Designing a minibinder against a Bacteroidota STAS domain protein

The target is a STAS domain-containing protein from Bacteroidota, or possibly one domain of it.

Target sequence: MALTITRQENTFKVEGQLNTATVSNFKTHLVLMLNCLSQITIDIDKVSKIDTSGLDAIKTLYNNAKAWNKHFAIVGEGCKDIYEELRLTSV

The site covers a helical face running from S24 to C36, the strand residues L3, I5 and R7, and nearby loops. The binder has 77 residues and three helices.

Starting binder: DRAERYKALAKYLEKQLAKMIEEAKNDEERKEYIKKQLKILRSSFKEILKEGKFSKEEREYIEEMLKMIEEALEALA

Predicted starting complex, target first:
Amino acid sequence: MALTITRQENTFKVEGQLNTATVSNFKTHLVLMLNCLSQITIDIDKVSKIDTSGLDAIKTLYNNAKAWNKHFAIVGEGCKDIYEELRLTSV
Amino acid sequence: DRAERYKALAKYLEKQLAKMIEEAKNDEERKEYIKKQLKILRSSFKEILKEGKFSKEEREYIEEMLKMIEEALEALA
């Protein structure tokens, strides 16, 4: 039940699992950063599992970024599957 | 405008912090997890204040949010 977020400029490296126990703090942190920064990139290379709640949080961040005219990207192993599953477009 | 968005953002953070403090009351493991997450968030806010190009009003809201995080960490200590 652990998730770690490490920031380097506009890139947030996420480590652990995105699930119902961890998603709240993840979403809060990135909503706040997306509002303060011109763009954010989420690096999921070290994320071992993303359940439905994690996917919903990512979709929420993407939708907020689009509505706020901010850039939002997902990178790392498995990001293509997330883009396809949530039908996101690169922005 | 941007100032109004930051004001709403501070209200959002206030609500999330209250939830986190409530969750921590009856779960020591959850409390330690939340403390770690808030320390990471605090670091992010401190860094963007140094790096960012913010208006005076925007800086005041970000500093207010940073103070809210500090107070939450003290409450959880």

Every structure and outcome here is computed, with no binding measurement behind it. Each step makes one or two swaps in the parent, the best binder so far.

1. Problem: Do L9Q and L41Y strengthen binding to the target? Solution: No, predicted binding gets weaker. In the binder's first helix, Q9 keeps leucine's contacts with target L32 and N35 but is more polar. In the second, Y41 hydrogen-bonds to the target's N25 backbone and stays against H29, but trades L32 for T28. Poorer hydrophobic cover for L32 may be the cost, though neither swap is tested alone.

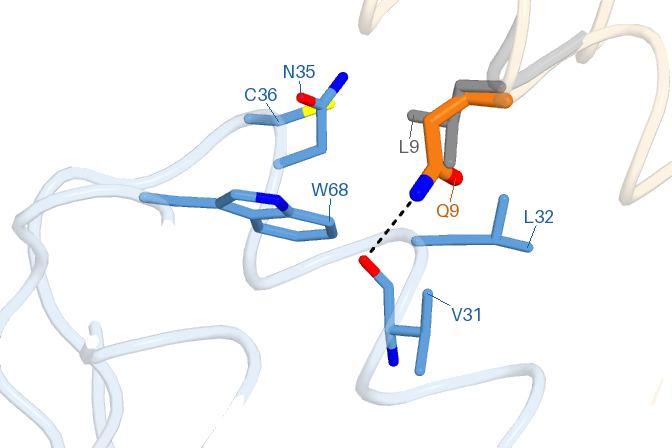
L9Q beside target V31, L32, N35 and C36, with the old side chain gray, the new one orange and target residues blue. Here and below, any dashes link polar atoms that lie close in one sampled model; the text follows the consensus of the predictions, so the two can differ.

2. Problem: Would the R2M variant outcompete the parent? Solution: Yes, it is predicted to, and it becomes the parent. Neither side chain, near the start of the first helix, touches the target consistently. Binder S44 gains packing against target H29, and binder I48 against target R7, so any benefit seems indirect.

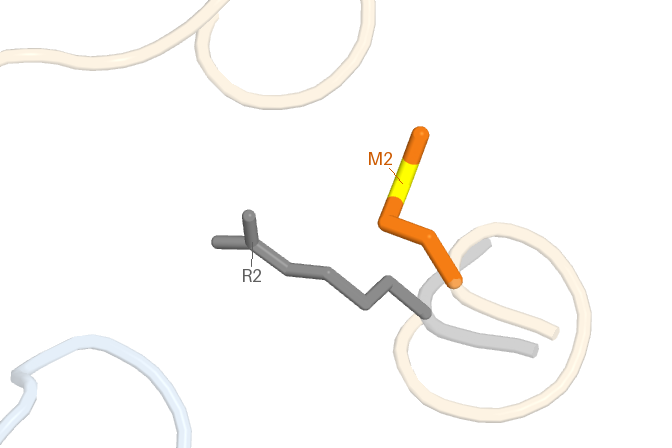
R2M, with no target residue near enough to draw.

3. Problem: What verdict would you give L13V with Q37L? Solution: Strongly unfavourable; expected binding drops sharply. In the parent, first-helix L13 rests on target L32, while second-helix Q37 hydrogen-bonds to the target's L3 backbone. Valine is shorter, and leucine's side chain cannot form that bond. The variant cannot be placed reliably on the target, so its contacts are unknown.

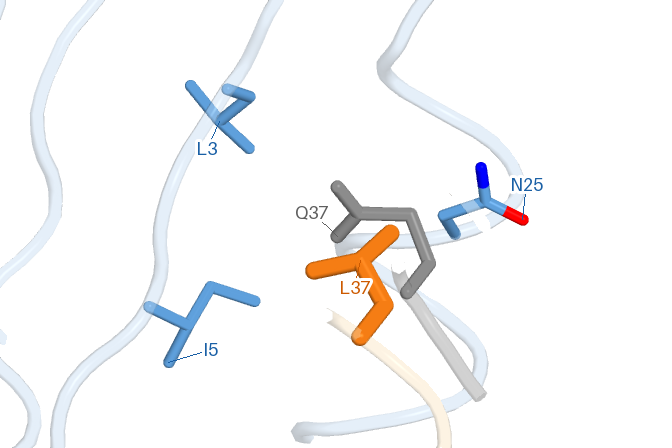
Q37L with target L3, I5 and N25.

4. Problem: Do M20S and E47R tighten binding? Solution: No, modelled binding weakens. Binder M20 lies against target T28, whereas the small serine only grazes N25. On the second helix, E47 forms a salt bridge with target R7, and arginine replaces it with two neighbouring positive charges. Both lost packing and repulsion could contribute.

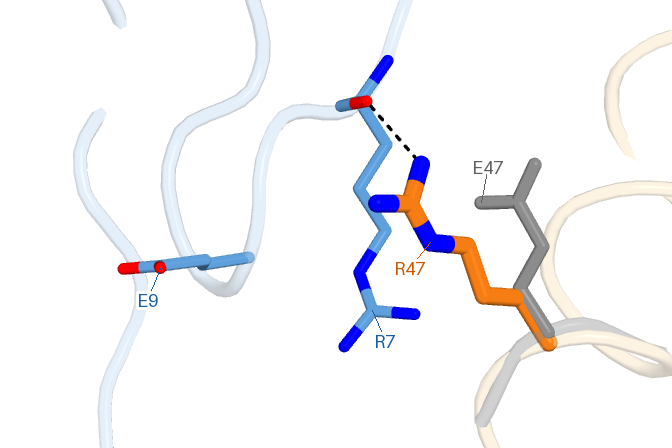
E47R with target R7 and E9.

5. Problem: Would R5S beat the parent for the target? Solution: No, it is predicted to lose heavily. First-helix R5 hydrogen-bonds to the target's N35 backbone, despite lying near the positive K70. Serine bonds to N35 and avoids that like-charge pairing, but the bond to the backbone goes, as does binder I48's contact with target R7. Arginine's reach may matter more than the repulsion.

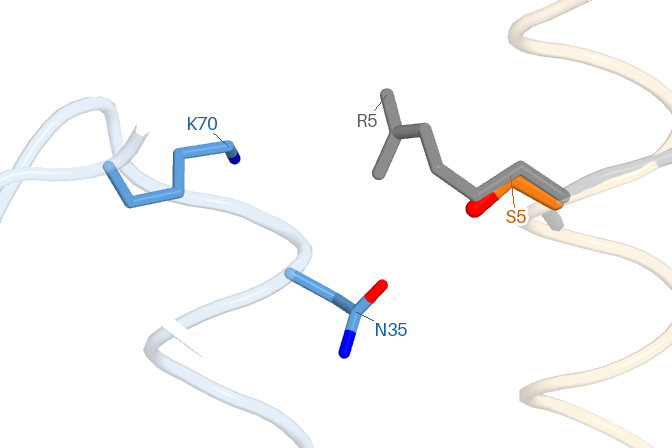
R5S with target N35 and K70.

6. Problem: How would you judge R5K with Y33H? Solution: Very unfavourable; computed binding falls a long way. Lysine preserves the bond to the target's N35 backbone and the charge near K70. In the second helix, H33 gives up tyrosine's packing on target A2 and T22 for a hydrogen bond to the A21 backbone. Losing the larger ring may hurt, but so may losing arginine's broad tip.

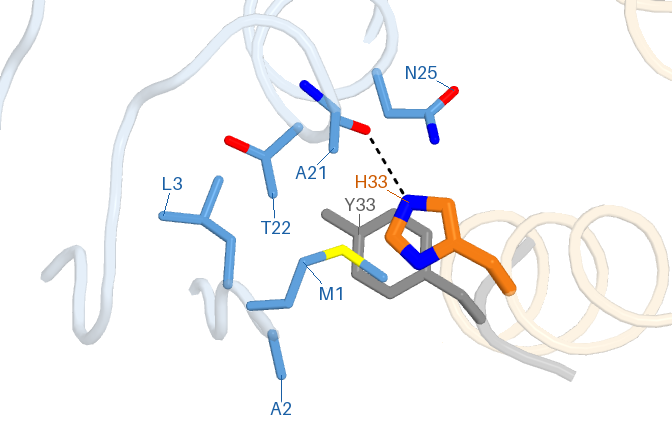
Y33H with target A2, A21, T22 and N25.

7. Problem: Do L9G and E63K strengthen binding? Solution: Yes, predicted binding improves, and both swaps carry forward. Glycine hardly reaches target L32 and N35, where leucine packed, and position 63 in the third helix has no lasting contact either way. Binder R5 now adds a bond from its own backbone to target N35 and lies against W68 and K70. Removing bulk may let the first helix settle closer, although some second-helix contacts vanish and K63 could contribute.

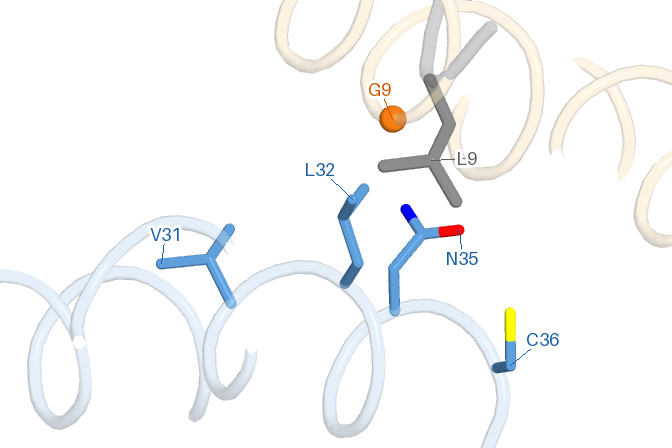
L9G with target V31, L32, N35 and C36.

8. Problem: Would Q37L alone outcompete the parent? Solution: No, it is expected to lose. The binder's leucine still touches target N25 but forfeits glutamine's hydrogen bond to the L3 backbone. That strand appears to need a polar partner, which may explain part of step 3.

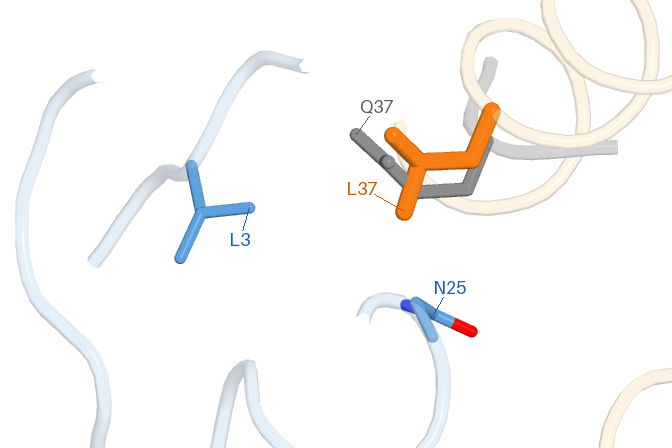
Q37L with target L3 and N25.

9. Problem: What is the verdict on I40D? Solution: Neutral; modelled binding is about flat. This second-helix position exchanges packing on target H29 for a hydrogen bond to the target's I5 backbone. Elsewhere, binder Y33 gains contacts and R5 loses some. The changes may cancel, and the parent stays.

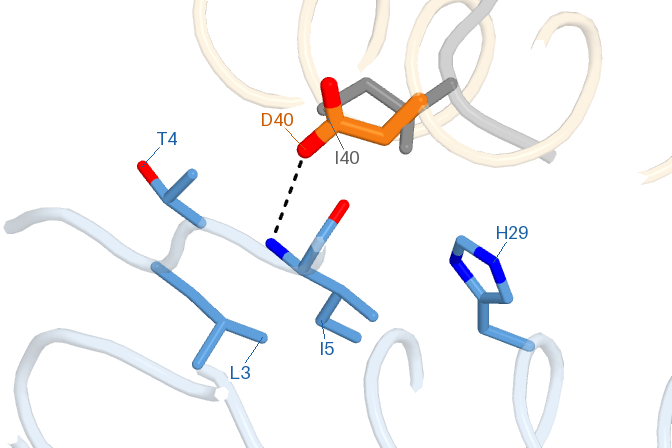
I40D with target L3, T4, I5 and H29.

10. Problem: Do L41E and I48M improve binding? Solution: No, predicted binding is much weaker. Binder E41 still meets target H29 but puts a charge where leucine sat, which may be costly to bury. At the second helix's far end, M48 keeps target M33 and L37 but trades C36 for R7. Binder R5 also loses both bonds to target N35, leaving several possible causes.

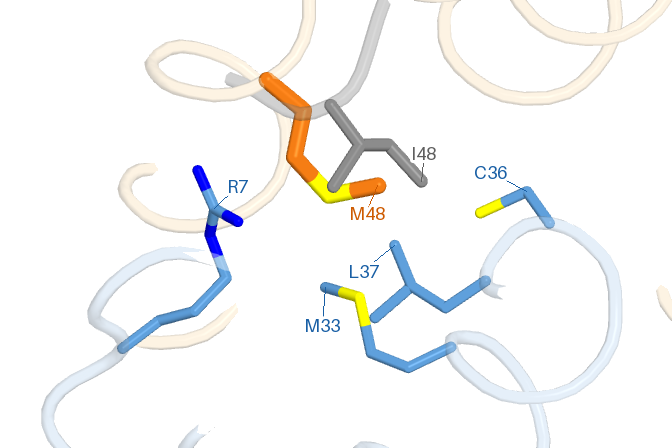
I48M with target R7, M33, C36 and L37.

11. Problem: Would Q16T with M65T outcompete the parent? Solution: No, it is predicted to fall far behind. First-helix T16 touches target T28, as glutamine did. Third-helix M65 brushes target L32, N35 and C36, but threonine has no stable contact. Threonine suits helices less well than either original residue, so the pair may unsettle the binder itself.

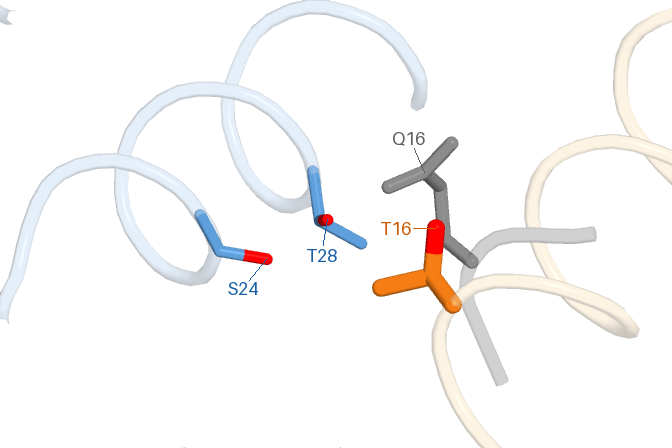
Q16T with target S24 and T28.

12. Problem: How would you rate M20Y with L41T? Solution: Neutral; computed binding hardly moves, and neither swap is kept. Where methionine packs on target N25 and T28, binder Y20 hydrogen-bonds to S24, T28 and the N25 backbone. Binder T41 adds a bond to target H29, while binder I40 loses touch with it. New hydrogen bonds may only repay the cost of displacing water.

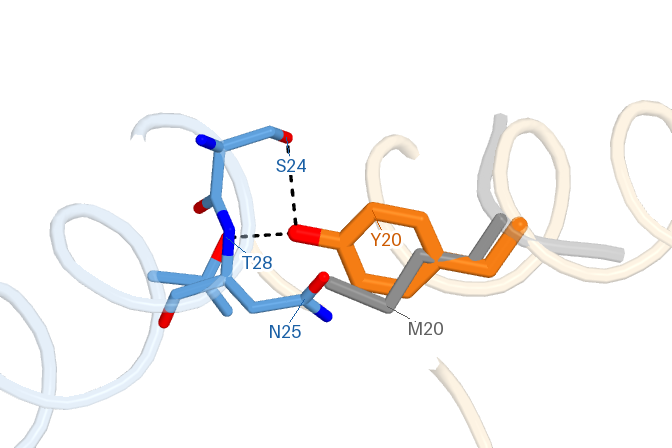
M20Y with target S24, N25 and T28.

13. Problem: Does Q37V strengthen binding? Solution: No, expected binding weakens greatly. Like leucine, the binder's valine touches target N25 but cannot bond to the L3 backbone, and this time the binder shifts on the target. Valine's short, branched shape may compound the loss of a polar anchor.

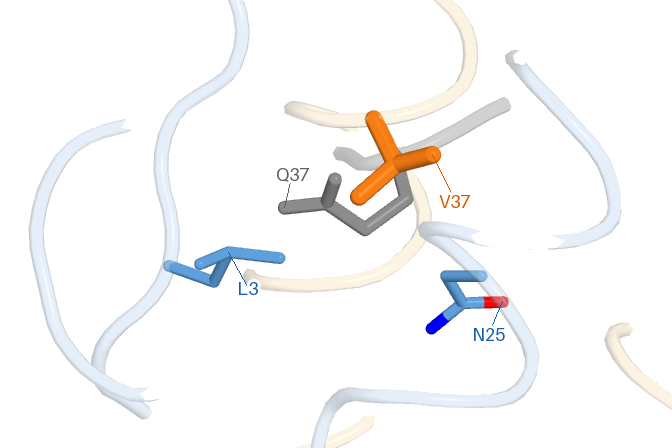
Q37V with target L3 and N25.

14. Problem: Would Y6F outcompete the parent? Solution: Plausibly not; they are predicted to be evenly matched, so Y6 stays. Either ring on the binder's first helix lies against target C36, while contacts elsewhere come and go. The hydroxyl seems dispensable.

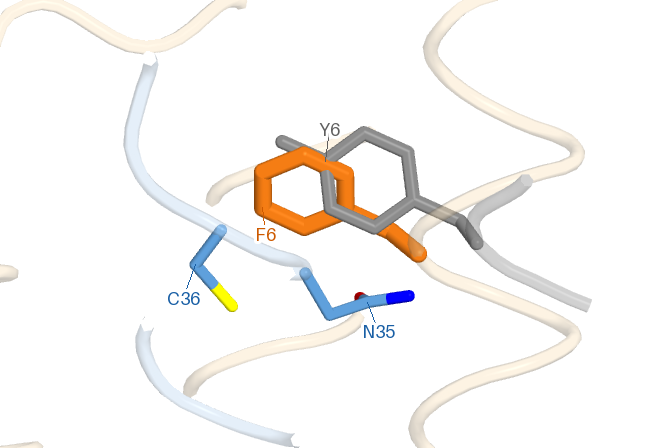
Y6F with target N35 and C36.

15. Problem: What verdict would you give Q16N? Solution: Unfavourable; modelled binding goes down. Asparagine keeps the contact with target T28 and even adds a hydrogen bond. However, binder R5, Y6 and M20 lose contacts with target K70, C36 and N25, respectively. A shorter side chain may pull the first helix out of position.

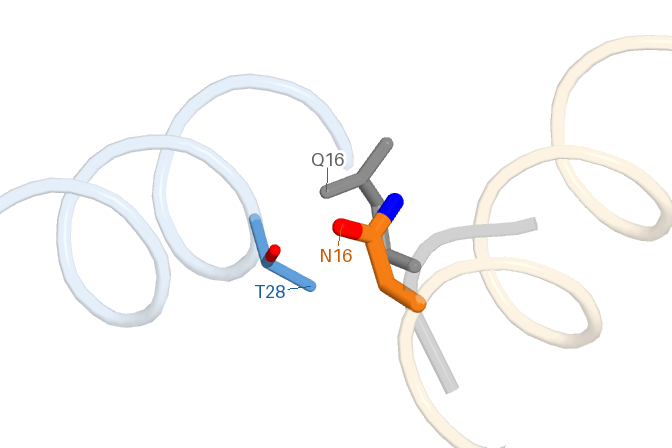
Q16N with target T28.

16. Problem: Do M20H and S44D strengthen binding? Solution: Yes, predicted binding rises, and both are kept. Binder H20 retains target N25, adds packing on S24 and hydrogen-bonds to T28, as Q16 now does too. On the second helix, D44 preserves serine's bond to target H29 and contact with M33, and adds a salt bridge to R7. Both suit their polar surroundings, and their contributions cannot be separated.

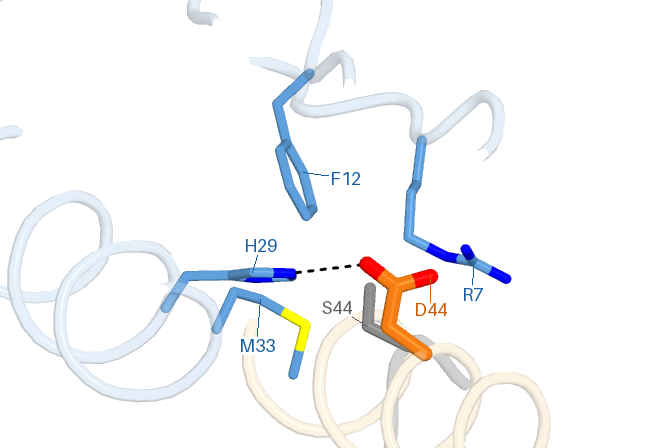
S44D with target R7, F12, H29 and M33.

The best design carries R2M, L9G, M20H, S44D and E63K, and is predicted to bind far better than the starting binder.

Final binder: DMAERYKAGAKYLEKQLAKHIEEAKNDEERKEYIKKQLKILRSDFKEILKEGKFSKEEREYIKEMLKMIEEALEALA

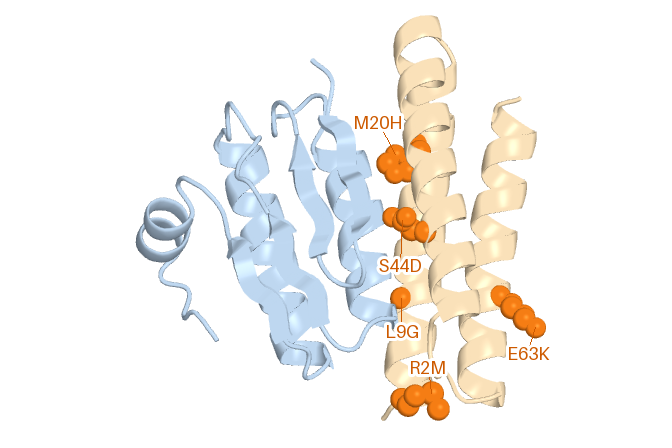
The final complex, with the target pale blue, the binder pale orange and side chains that differ from the start as orange spheres.

The predictions favour a hydrophobic centre with polar anchors around it. Binder L13, F45 and I48 cover the target's L32, M33, C36 and L37 patch, and either tyrosine or phenylalanine at position 6 serves against C36. Single swaps give the clearest support to binder R5 at target N35, Q16 at target T28 and Q37 at the target's L3 backbone.

Paired swaps suggest, less firmly, a small residue at binder position 9, histidine at 20, tyrosine at 33 and acidic side chains at 44 and 47, which join E51 around target R7. The predictions argue against leucine or valine at 37, shorter side chains at 5 or 16, and probably positive charge facing target R7 or an acid at 41.